# Side-chain swaps in an antibody Fv against a secreted protein

The target, a secreted protein or possibly one domain of it: MKNWLLAVGLLAIGGQALAAAKPCEELKSEIDAKLKAKGVSGYSLEVVDKGAAGSAKVVGTCDGGRKEIVYSRK

The starting Fv: VH: EVQLQESGPGLVQPSQSLSITCTVSGFSLTEFFIHWVRQSPGKGLEWLGVIYLNGKTDYNAAFISRLSISKDNSKSQVFFKMNSLQTNDTAIYFCVRSELVYLELTYWGQGTLVTVSA VL: DVLMTQTPLSLPVSLGDQASISCRSSQTLSDGGIPIPLEWYLQKPGQSPKLLIYKVSSRASGVPDRFSGSGSGTDFTLKISRVEAADLGVYYCFQSGDTPGTFGGGTKLEIK

Predicted structure:
């Protein structure tokens, strides 16, 4: 729904998307690919609300800054 | 306790090759990346390259034509080879462990001085 | 390559002073939704560099809270609120966001 509004027209561009705003699944896929290309395994990547990471390592910010991607070892 | 120790030749003549072995302990080469960094009076600290968990490497483009990094996980050893040394390659050479996610350079070897002199 | 420019080259202080060290990158360290890969290292005389700060402002394990990092874009700062003798040495900033990773030229913190 919110992606639909942003895609509708130029007026949606005046919305509050951050300069590096990116769908969380796209950023998560990019981070996952970089880790795998370097031989890293045995981890999980999880999308959480901003500020909900606790002690987990934050490796990305997405969805206009509303979400974070956290890394943990399985 | 995490340790990295470089073993190199000390003195090298111009145009010869440099080989340094980094021996690690307290961790496995299957768990962390190993970087090579050198320090010289003329250029300060220079990042040279990295070897990843799976043996793939990235090199500083300025050195890529003459630098090779490899490892033997079972021996806990990382190998640094640089060809065609000149006097401005005189430096202290470090192997350095990095973390996997933020890539911070957390543990450094003591360094080994390599002098390139006729 | 990203050029990292540190100022000052030499910073003479008295023990107990505040110290501030600047690092400027030749291009914005990218924020593609990934934490800014800007770090600070201290090299004491006769020793290897040691990590102080990563991700601009996160202290490494065992680093006292009198060390703080800040900055964004191209301008980054390391502050030491009360200099102790153990803090003397050369400070380096480092970026790993673009290959090759690059270090600043160093700032020597020394007693005046």
């Amino acid at each position: 729904m919110k992606n639909w509004l942003l895609a509708v027209g130029l007026l949606a561009i005046g919305g509050q998307a951050l300069a590096a705003a990116k769908p969380c699944e796209e950023l998560k896929s990019e981070i996952d690919a970089k880790l795998k290309a370097k031989g890293v395994s045995g981890y999980s990547l999880e999308v959480v609300d901003k500020g909900a990471a606790g002690s987990a390592k934050v490796v990305g910010t997405c969805d206009g800054g509303r979400k974070e991607i956290v890394y943990s070892r399985k | 306790e995490v340790q990295l120790q470089e073993s190199g030749p000390g003195l090298v003549q111009p145009s010869q090759s440099l080989s340094i072995t980094c021996t690690v302990s307290g961790f496995s080469l299957t768990e962390f990346f190993i970087h090579w960094v050198r320090q010289s009076p003329g250029k300060g600290l220079e990042w040279l390259g990295v070897i990843y968990l799976n043996g793939k490497t990235d090199y500083n483009a300025a050195f890529i034509s003459r630098l090779s990094i490899s490892k033997d996980n079972s021996k806990s050893q990382v190998f640094f080879k640089m060809n065609s040394l000149q006097t401005n390659d005189t430096a202290i050479y470090f192997c350095v462990r990095s973390e996997l996610v933020y890539l911070e350079l957390t543990y450094w070897g003591q360094g080994t001085l390599v002098t390139v002199s006729a | 390559d990203v050029l990292m420019t540190q100022t000052p080259l030499s910073l003479p202080v008295s023990l107990g002073d505040q110290a501030s060290i600047s690092c400027r990158s030749s291009q914005t360290l990218s924020d593609g939704g990934i934490p800014i890969p800007l770090e600070w290292y201290l090299q004491k005389p006769g020793q290897s560099p040691k990590l102080l700060i990563y991700k601009v402002s996160s202290r490494a394990s065992g680093v006292p809270d009198r060390f703080s990092g800040s900055g964004s874009g191209t301008d980054f700062t390391l502050k030491i609120s009360r200099v102790e003798a153990a803090d003397l040495g050369v400070y380096y900033c480092f970026q790993s966001g673009d290959t090759p990773g690059t270090f600043g030229g160093g700032t020597k913190l020394e007693i005046k």

Binder residues carry H: or L: for the heavy or light chain, and target residues have no prefix. Numbering is sequential along each chain. All structures and outcomes here are a prediction model's expectations, and real binding may differ.

The site combines a helix ending at Ala37 and Lys38, the following loop at Gly39 and Val40, and a strand surface made of Lys57 to Thr61 plus Tyr71. Initially, CDR-H1 and CDR-H2 hold the helix end and loop, while CDR-H3 and CDR-L1 lie mainly against the strands.

## The aromatic contacts and the helix end

The first design combines H:K56V with H:Y102W and scores far below the starting sequence. H:Lys56 only grazes Ala37, whereas H:Tyr102 lies against Lys57 and Val58 and hydrogen-bonds to the Val58 backbone. The variant has no reliable pose, so disruption at the tyrosine is only a guess.

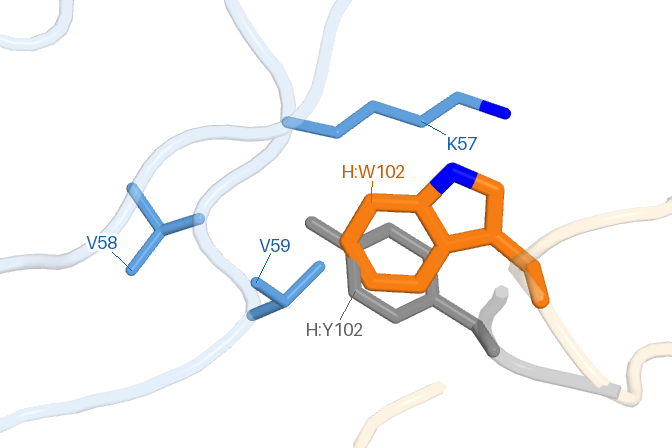
H:Y102W overlaid on the parent pose, with the old side chain gray, the new one orange, and target Lys57, Val58 and Val59 blue. Each close-up shows one of several predicted models, with close polar atoms joined by dashes; only those that persist from model to model count as bonds in the text.

H:Y52H with L:I34P is a much poorer predicted binder. In the parent sequence, H:Tyr52 rests on Lys38 and L:Ile34 brushes Leu27 and Val59. The new complex is too uncertain to read, but a smaller ring or a proline-constrained CDR-L1 could each be responsible.

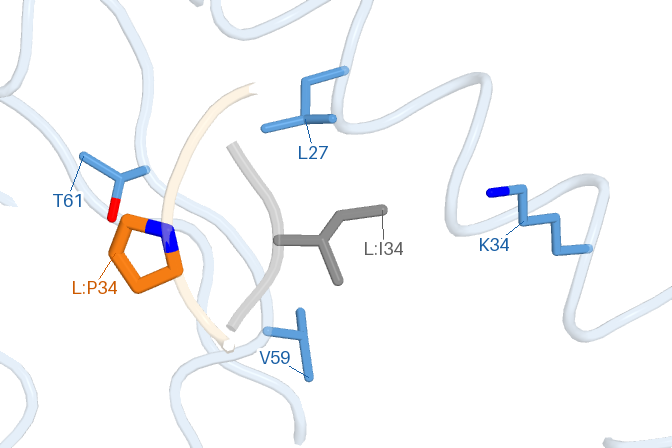
L:I34P overlaid on the parent pose, near Leu27, Lys34, Val59 and Thr61.

H:N54D alone comes out behind in the prediction. H:Asn54 hydrogen-bonds to the Ala37 backbone and touches Lys38 and Gly39, while aspartate keeps only Gly39. The pose shifts and H:Leu53 loses its backbone hydrogen bond with Lys38, although H:Tyr102 gains contact with Val59 and L:Ile34 with Leu27. Helix ends like this expose carbonyls, which probably suit an amide donor better than a carboxylate.

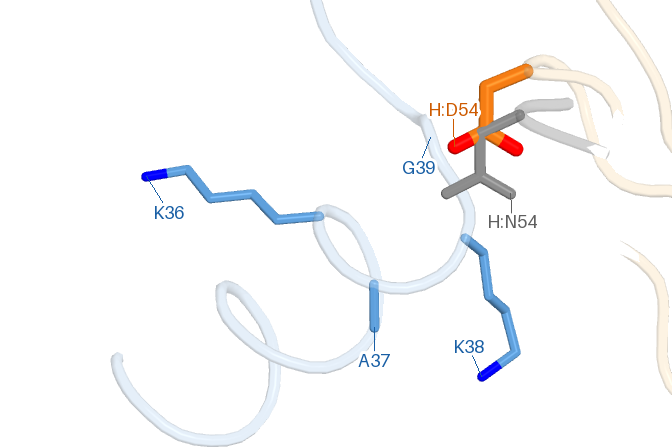
H:N54D beside Ala37, Lys38 and Gly39.

Tyrosine at the same position, H:N54Y, is predicted to diminish binding sharply. No dependable pose emerges, and the ring may be too large for the spot where asparagine meets Ala37.

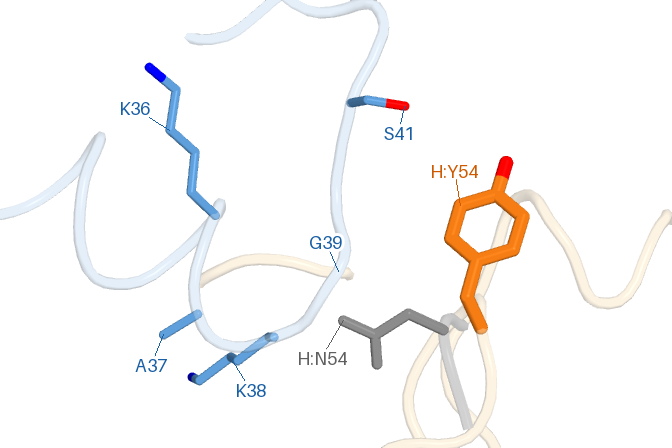
H:N54Y with Lys36 through Gly39 and Ser41.

Pairing H:F33P with L:G32P scores far below the parent sequence. H:Phe33 in CDR-H1 covers Lys38 and Val40, and L:Gly32 skims Leu27. The variant cannot be placed with confidence, perhaps because it removes that aromatic cover and restricts two loop backbones.

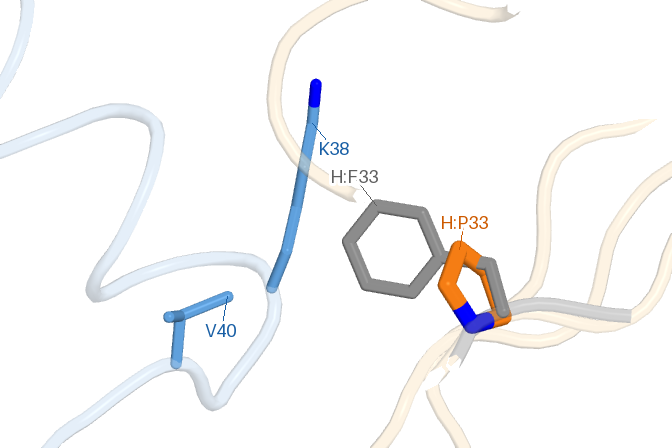
H:F33P overlaid on the parent pose, by Lys38 and Val40.

## CDR-H3 and CDR-H2

H:E99D is predicted to boost binding and becomes the parent sequence. Glutamate at this CDR-H3 position hardly meets Lys57, but aspartate forms a salt bridge with it in a shifted pose. Since the charge is unchanged, the gain likely comes from where the shorter side chain holds its carboxylate.

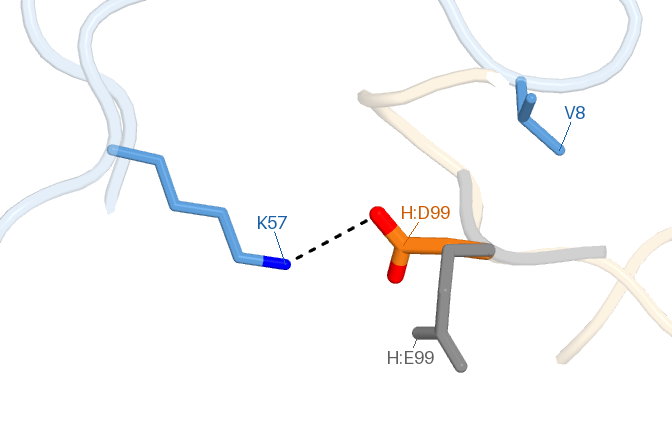
H:E99D near Val8 and Lys57, with the earlier binder overlaid on the new pose.

The next design adds H:L100V and L:G97L and comes out ahead in the prediction, so both swaps carry forward. H:Val100 keeps leucine's contact with Val40. L:Gly97 in CDR-L3 grazes Trp4, while its replacement has no stable target contact. The pose adjusts and H:Val101 now leans on Lys57, which may help, though neither swap can be credited separately.

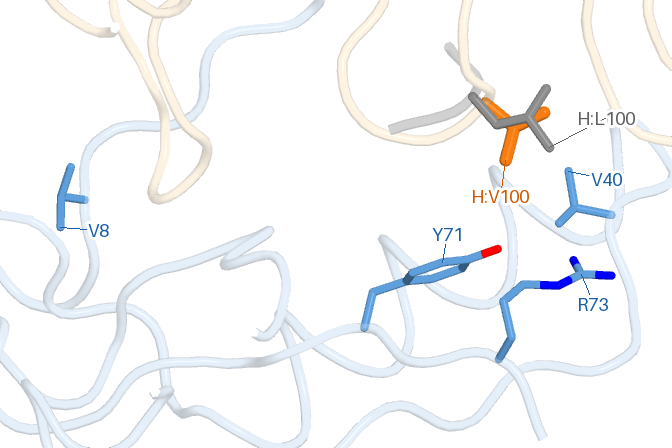
H:L100V among Val8, Val40, Tyr71 and Arg73.

Two tryptophans, H:N54W and H:D99W, give a design that is far inferior by the score. They replace both the amide bonded to Ala37 and the acid paired with Lys57. With no trustworthy pose, the cost cannot be divided between lost polar contacts and added bulk.

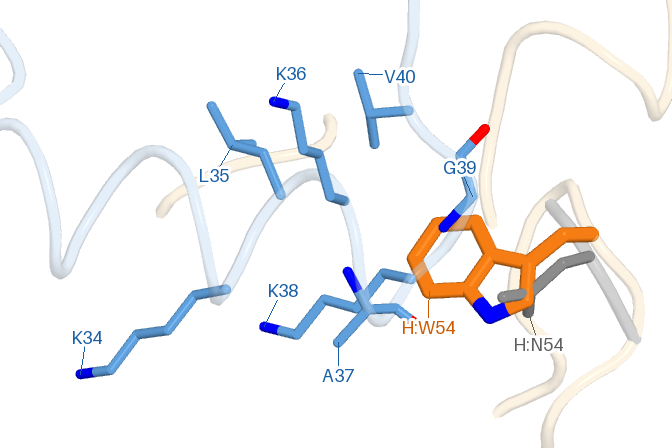
H:N54W overlaid on the parent pose, alongside Lys34 through Val40.

H:N54Q together with L:Q27E scores far below the parent sequence. H:Gln54 touches Gly39 but loses the Ala37 hydrogen bond and the Lys38 contact. Neither L:Gln27 nor L:Glu27 engages the target steadily, so the likelier cause is the longer side chain misplacing the amide at the helix end.

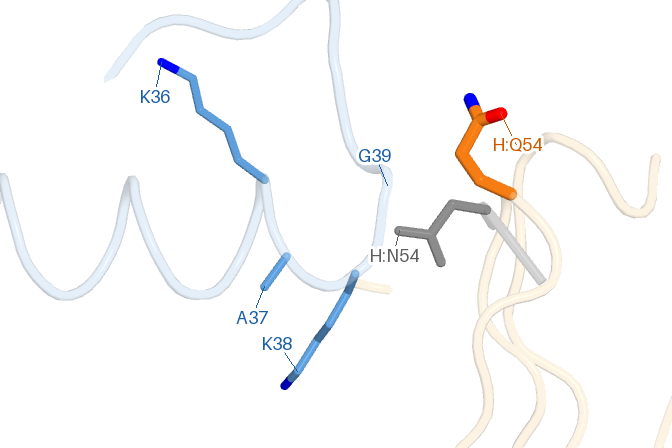
H:N54Q next to Ala37, Lys38 and Gly39.

On its own, H:Y52R makes a much poorer predicted binder. It trades the ring lying against Lys38 for a flexible, positive side chain. Repulsion from the lysine is plausible, but the modelled complex is too uncertain to confirm it.

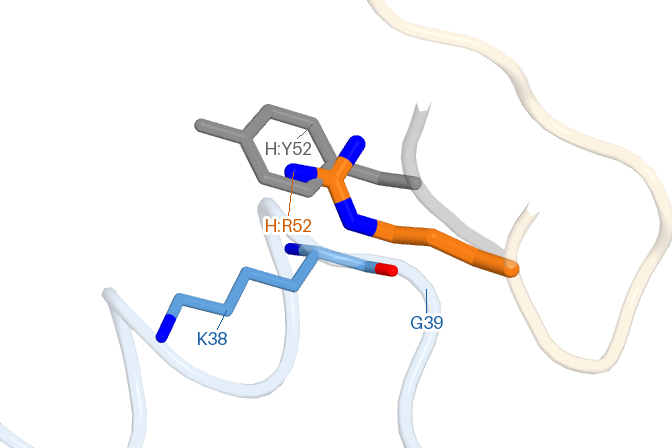
H:Y52R with Lys38 and Gly39.

## The strand surface and the helix flank

H:V101W plus L:D98T comes out behind in the prediction. H:Val101 sits against Lys57 and Tyr71, and tryptophan exchanges those contacts for Val59, suggesting that it cannot fit the same space. The light-chain position makes no lasting target contact with either residue.

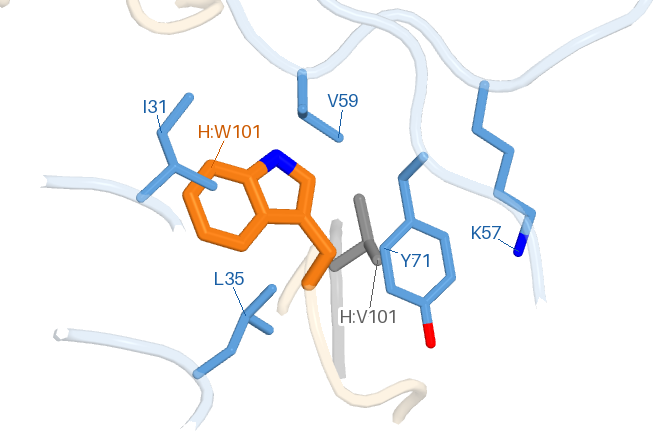
H:V101W among Ile31, Leu35, Lys57, Val59 and Tyr71.

A design with H:Y52F and L:P35F is inferior by the score. H:Phe52 still rests on Lys38, but L:Phe35 scarcely reaches Val59, which the proline packs against. That points tentatively to the CDR-L1 swap.

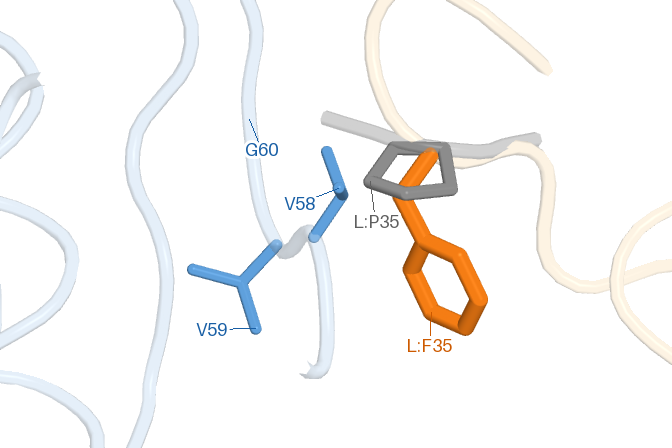
L:P35F beside Val58, Val59 and Gly60.

L:P35M alone is predicted to diminish binding. Methionine touches Val58 as well as Val59 in a shifted pose, so the contacts do not explain the drop. Proline may matter for holding the loop's shape, which would also fit the phenylalanine result.

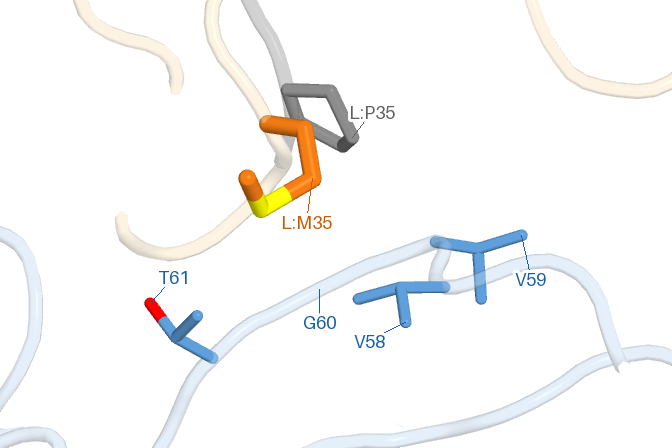
L:P35M along Val58 through Thr61.

Combining H:L103E with L:I34Y gives a better predicted binder, and both swaps enter the parent sequence. H:Leu103 has no steady partner on the target, whereas glutamate forms a salt bridge with Lys38. L:Ile34 by now contacts Ile31; tyrosine keeps that, extends to Leu27 and Lys34, and hydrogen-bonds to Glu30. A ring with a polar tip seems suited to this partly hydrophobic, partly charged helix face, but either swap could account for the gain.

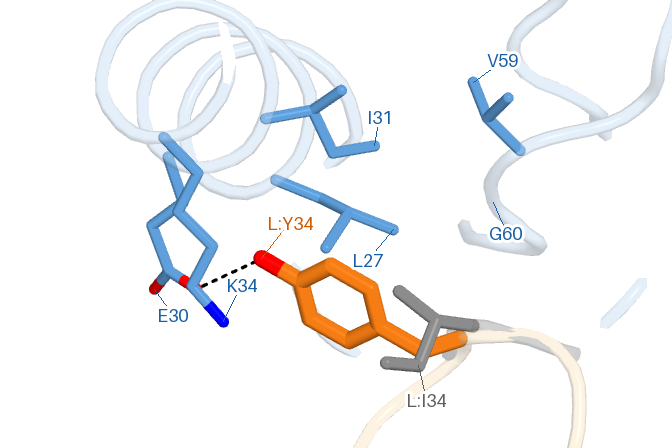
L:I34Y with helix residues Leu27, Glu30, Ile31 and Lys34.

## CDR-H2 and the CDR-L1 glycines

Tried singly, H:Y52F scores about level with the parent sequence and is not kept. Either ring lies against Lys38, so the hydroxyl looks dispensable. This adds to the suspicion that L:P35F caused the earlier pair's decline.

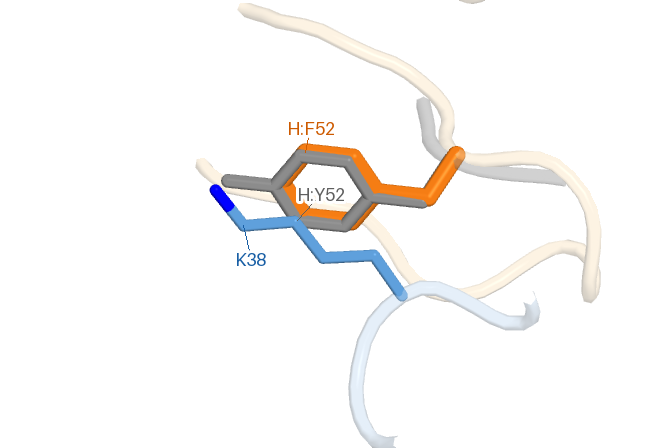
H:Y52F beside Lys38.

H:L53Y with H:D99S falls far behind in the prediction. Although the pose moves, H:Tyr53 retains leucine's backbone hydrogen bond to Lys38 and its contacts with Gly39 and Val40. H:Ser99 loses the Lys57 salt bridge and finds no other partner, making it the stronger suspect.

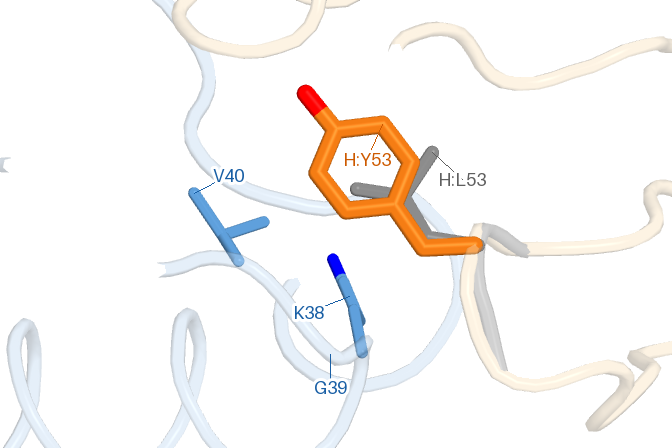
H:L53Y near Lys38, Gly39 and Val40, with the earlier binder overlaid on the new pose.

When H:L53Y is paired with L:G33Q instead, the design scores below the parent sequence. H:Tyr53 again preserves the old contacts. L:Gln33 keeps glycine's backbone hydrogen bond with Thr61 and adds contact with Lys22 and Leu27, but L:Tyr34 comes away from Lys34. Glutamine may disturb its neighbor, although a cost from H:Tyr53 cannot be excluded.

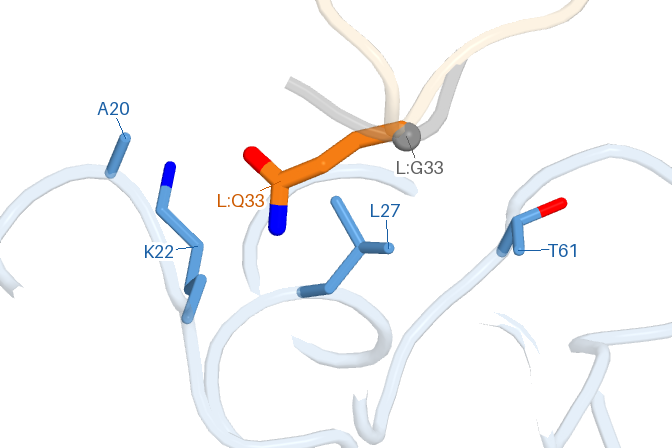
L:G33Q with Ala20, Lys22, Leu27 and Thr61.

L:G32E leaves predicted binding essentially unchanged, and the parent sequence stays. Like glycine, glutamate only brushes Lys22 and Leu27, with no salt bridge to the lysine.

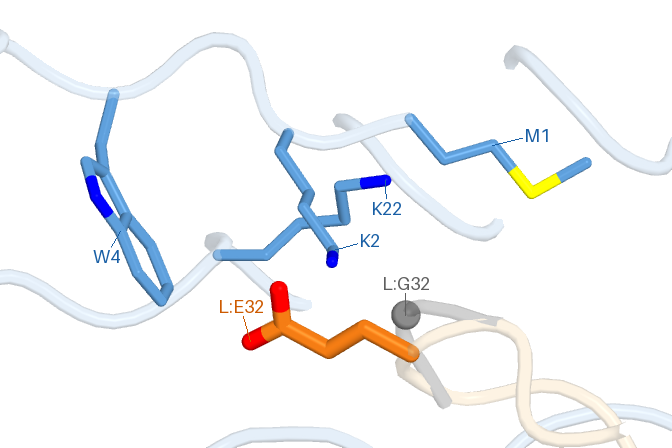
L:G32E near Met1, Lys2, Trp4 and Lys22.

## The whole interface

The best design carries H:E99D, H:L100V, H:L103E, L:I34Y and L:G97L. It scores far above the start, and its interface is predicted with confidence.

Its sequence: VH: EVQLQESGPGLVQPSQSLSITCTVSGFSLTEFFIHWVRQSPGKGLEWLGVIYLNGKTDYNAAFISRLSISKDNSKSQVFFKMNSLQTNDTAIYFCVRSDVVYEELTYWGQGTLVTVSA VL: DVLMTQTPLSLPVSLGDQASISCRSSQTLSDGGYPIPLEWYLQKPGQSPKLLIYKVSSRASGVPDRFSGSGSGTDFTLKISRVEAADLGVYYCFQSLDTPGTFGGGTKLEIK

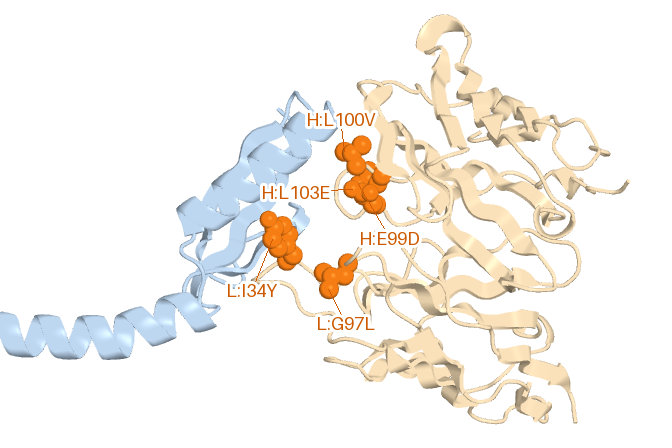
The final complex, with the target pale blue, the binder pale orange, and side chains that differ from the start as orange spheres.

Against this target, the predictions favor CDR-H3 acids placed to pair with lysines: H:Asp99 with Lys57 and, on evidence from a double swap, H:Glu103 with Lys38. At the helix end they favor aromatic cover from H:Phe33 and tyrosine or phenylalanine at H:52, the backbone hydrogen bond from H:Leu53, and asparagine at H:54 to reach the Ala37 backbone.

Elsewhere, the preferred design uses compact valines at H:100 and H:101, H:Tyr102 against Lys57 and Val58, L:Gly33 and L:Pro35 along the strand, and L:Tyr34 across the helix flank. The predictions argue against replacing H:Asn54 or L:Pro35, removing the acid at H:99, or putting arginine at H:52. Tryptophans in CDR-H3 and new loop prolines also look best avoided, though each is tried only alongside another swap.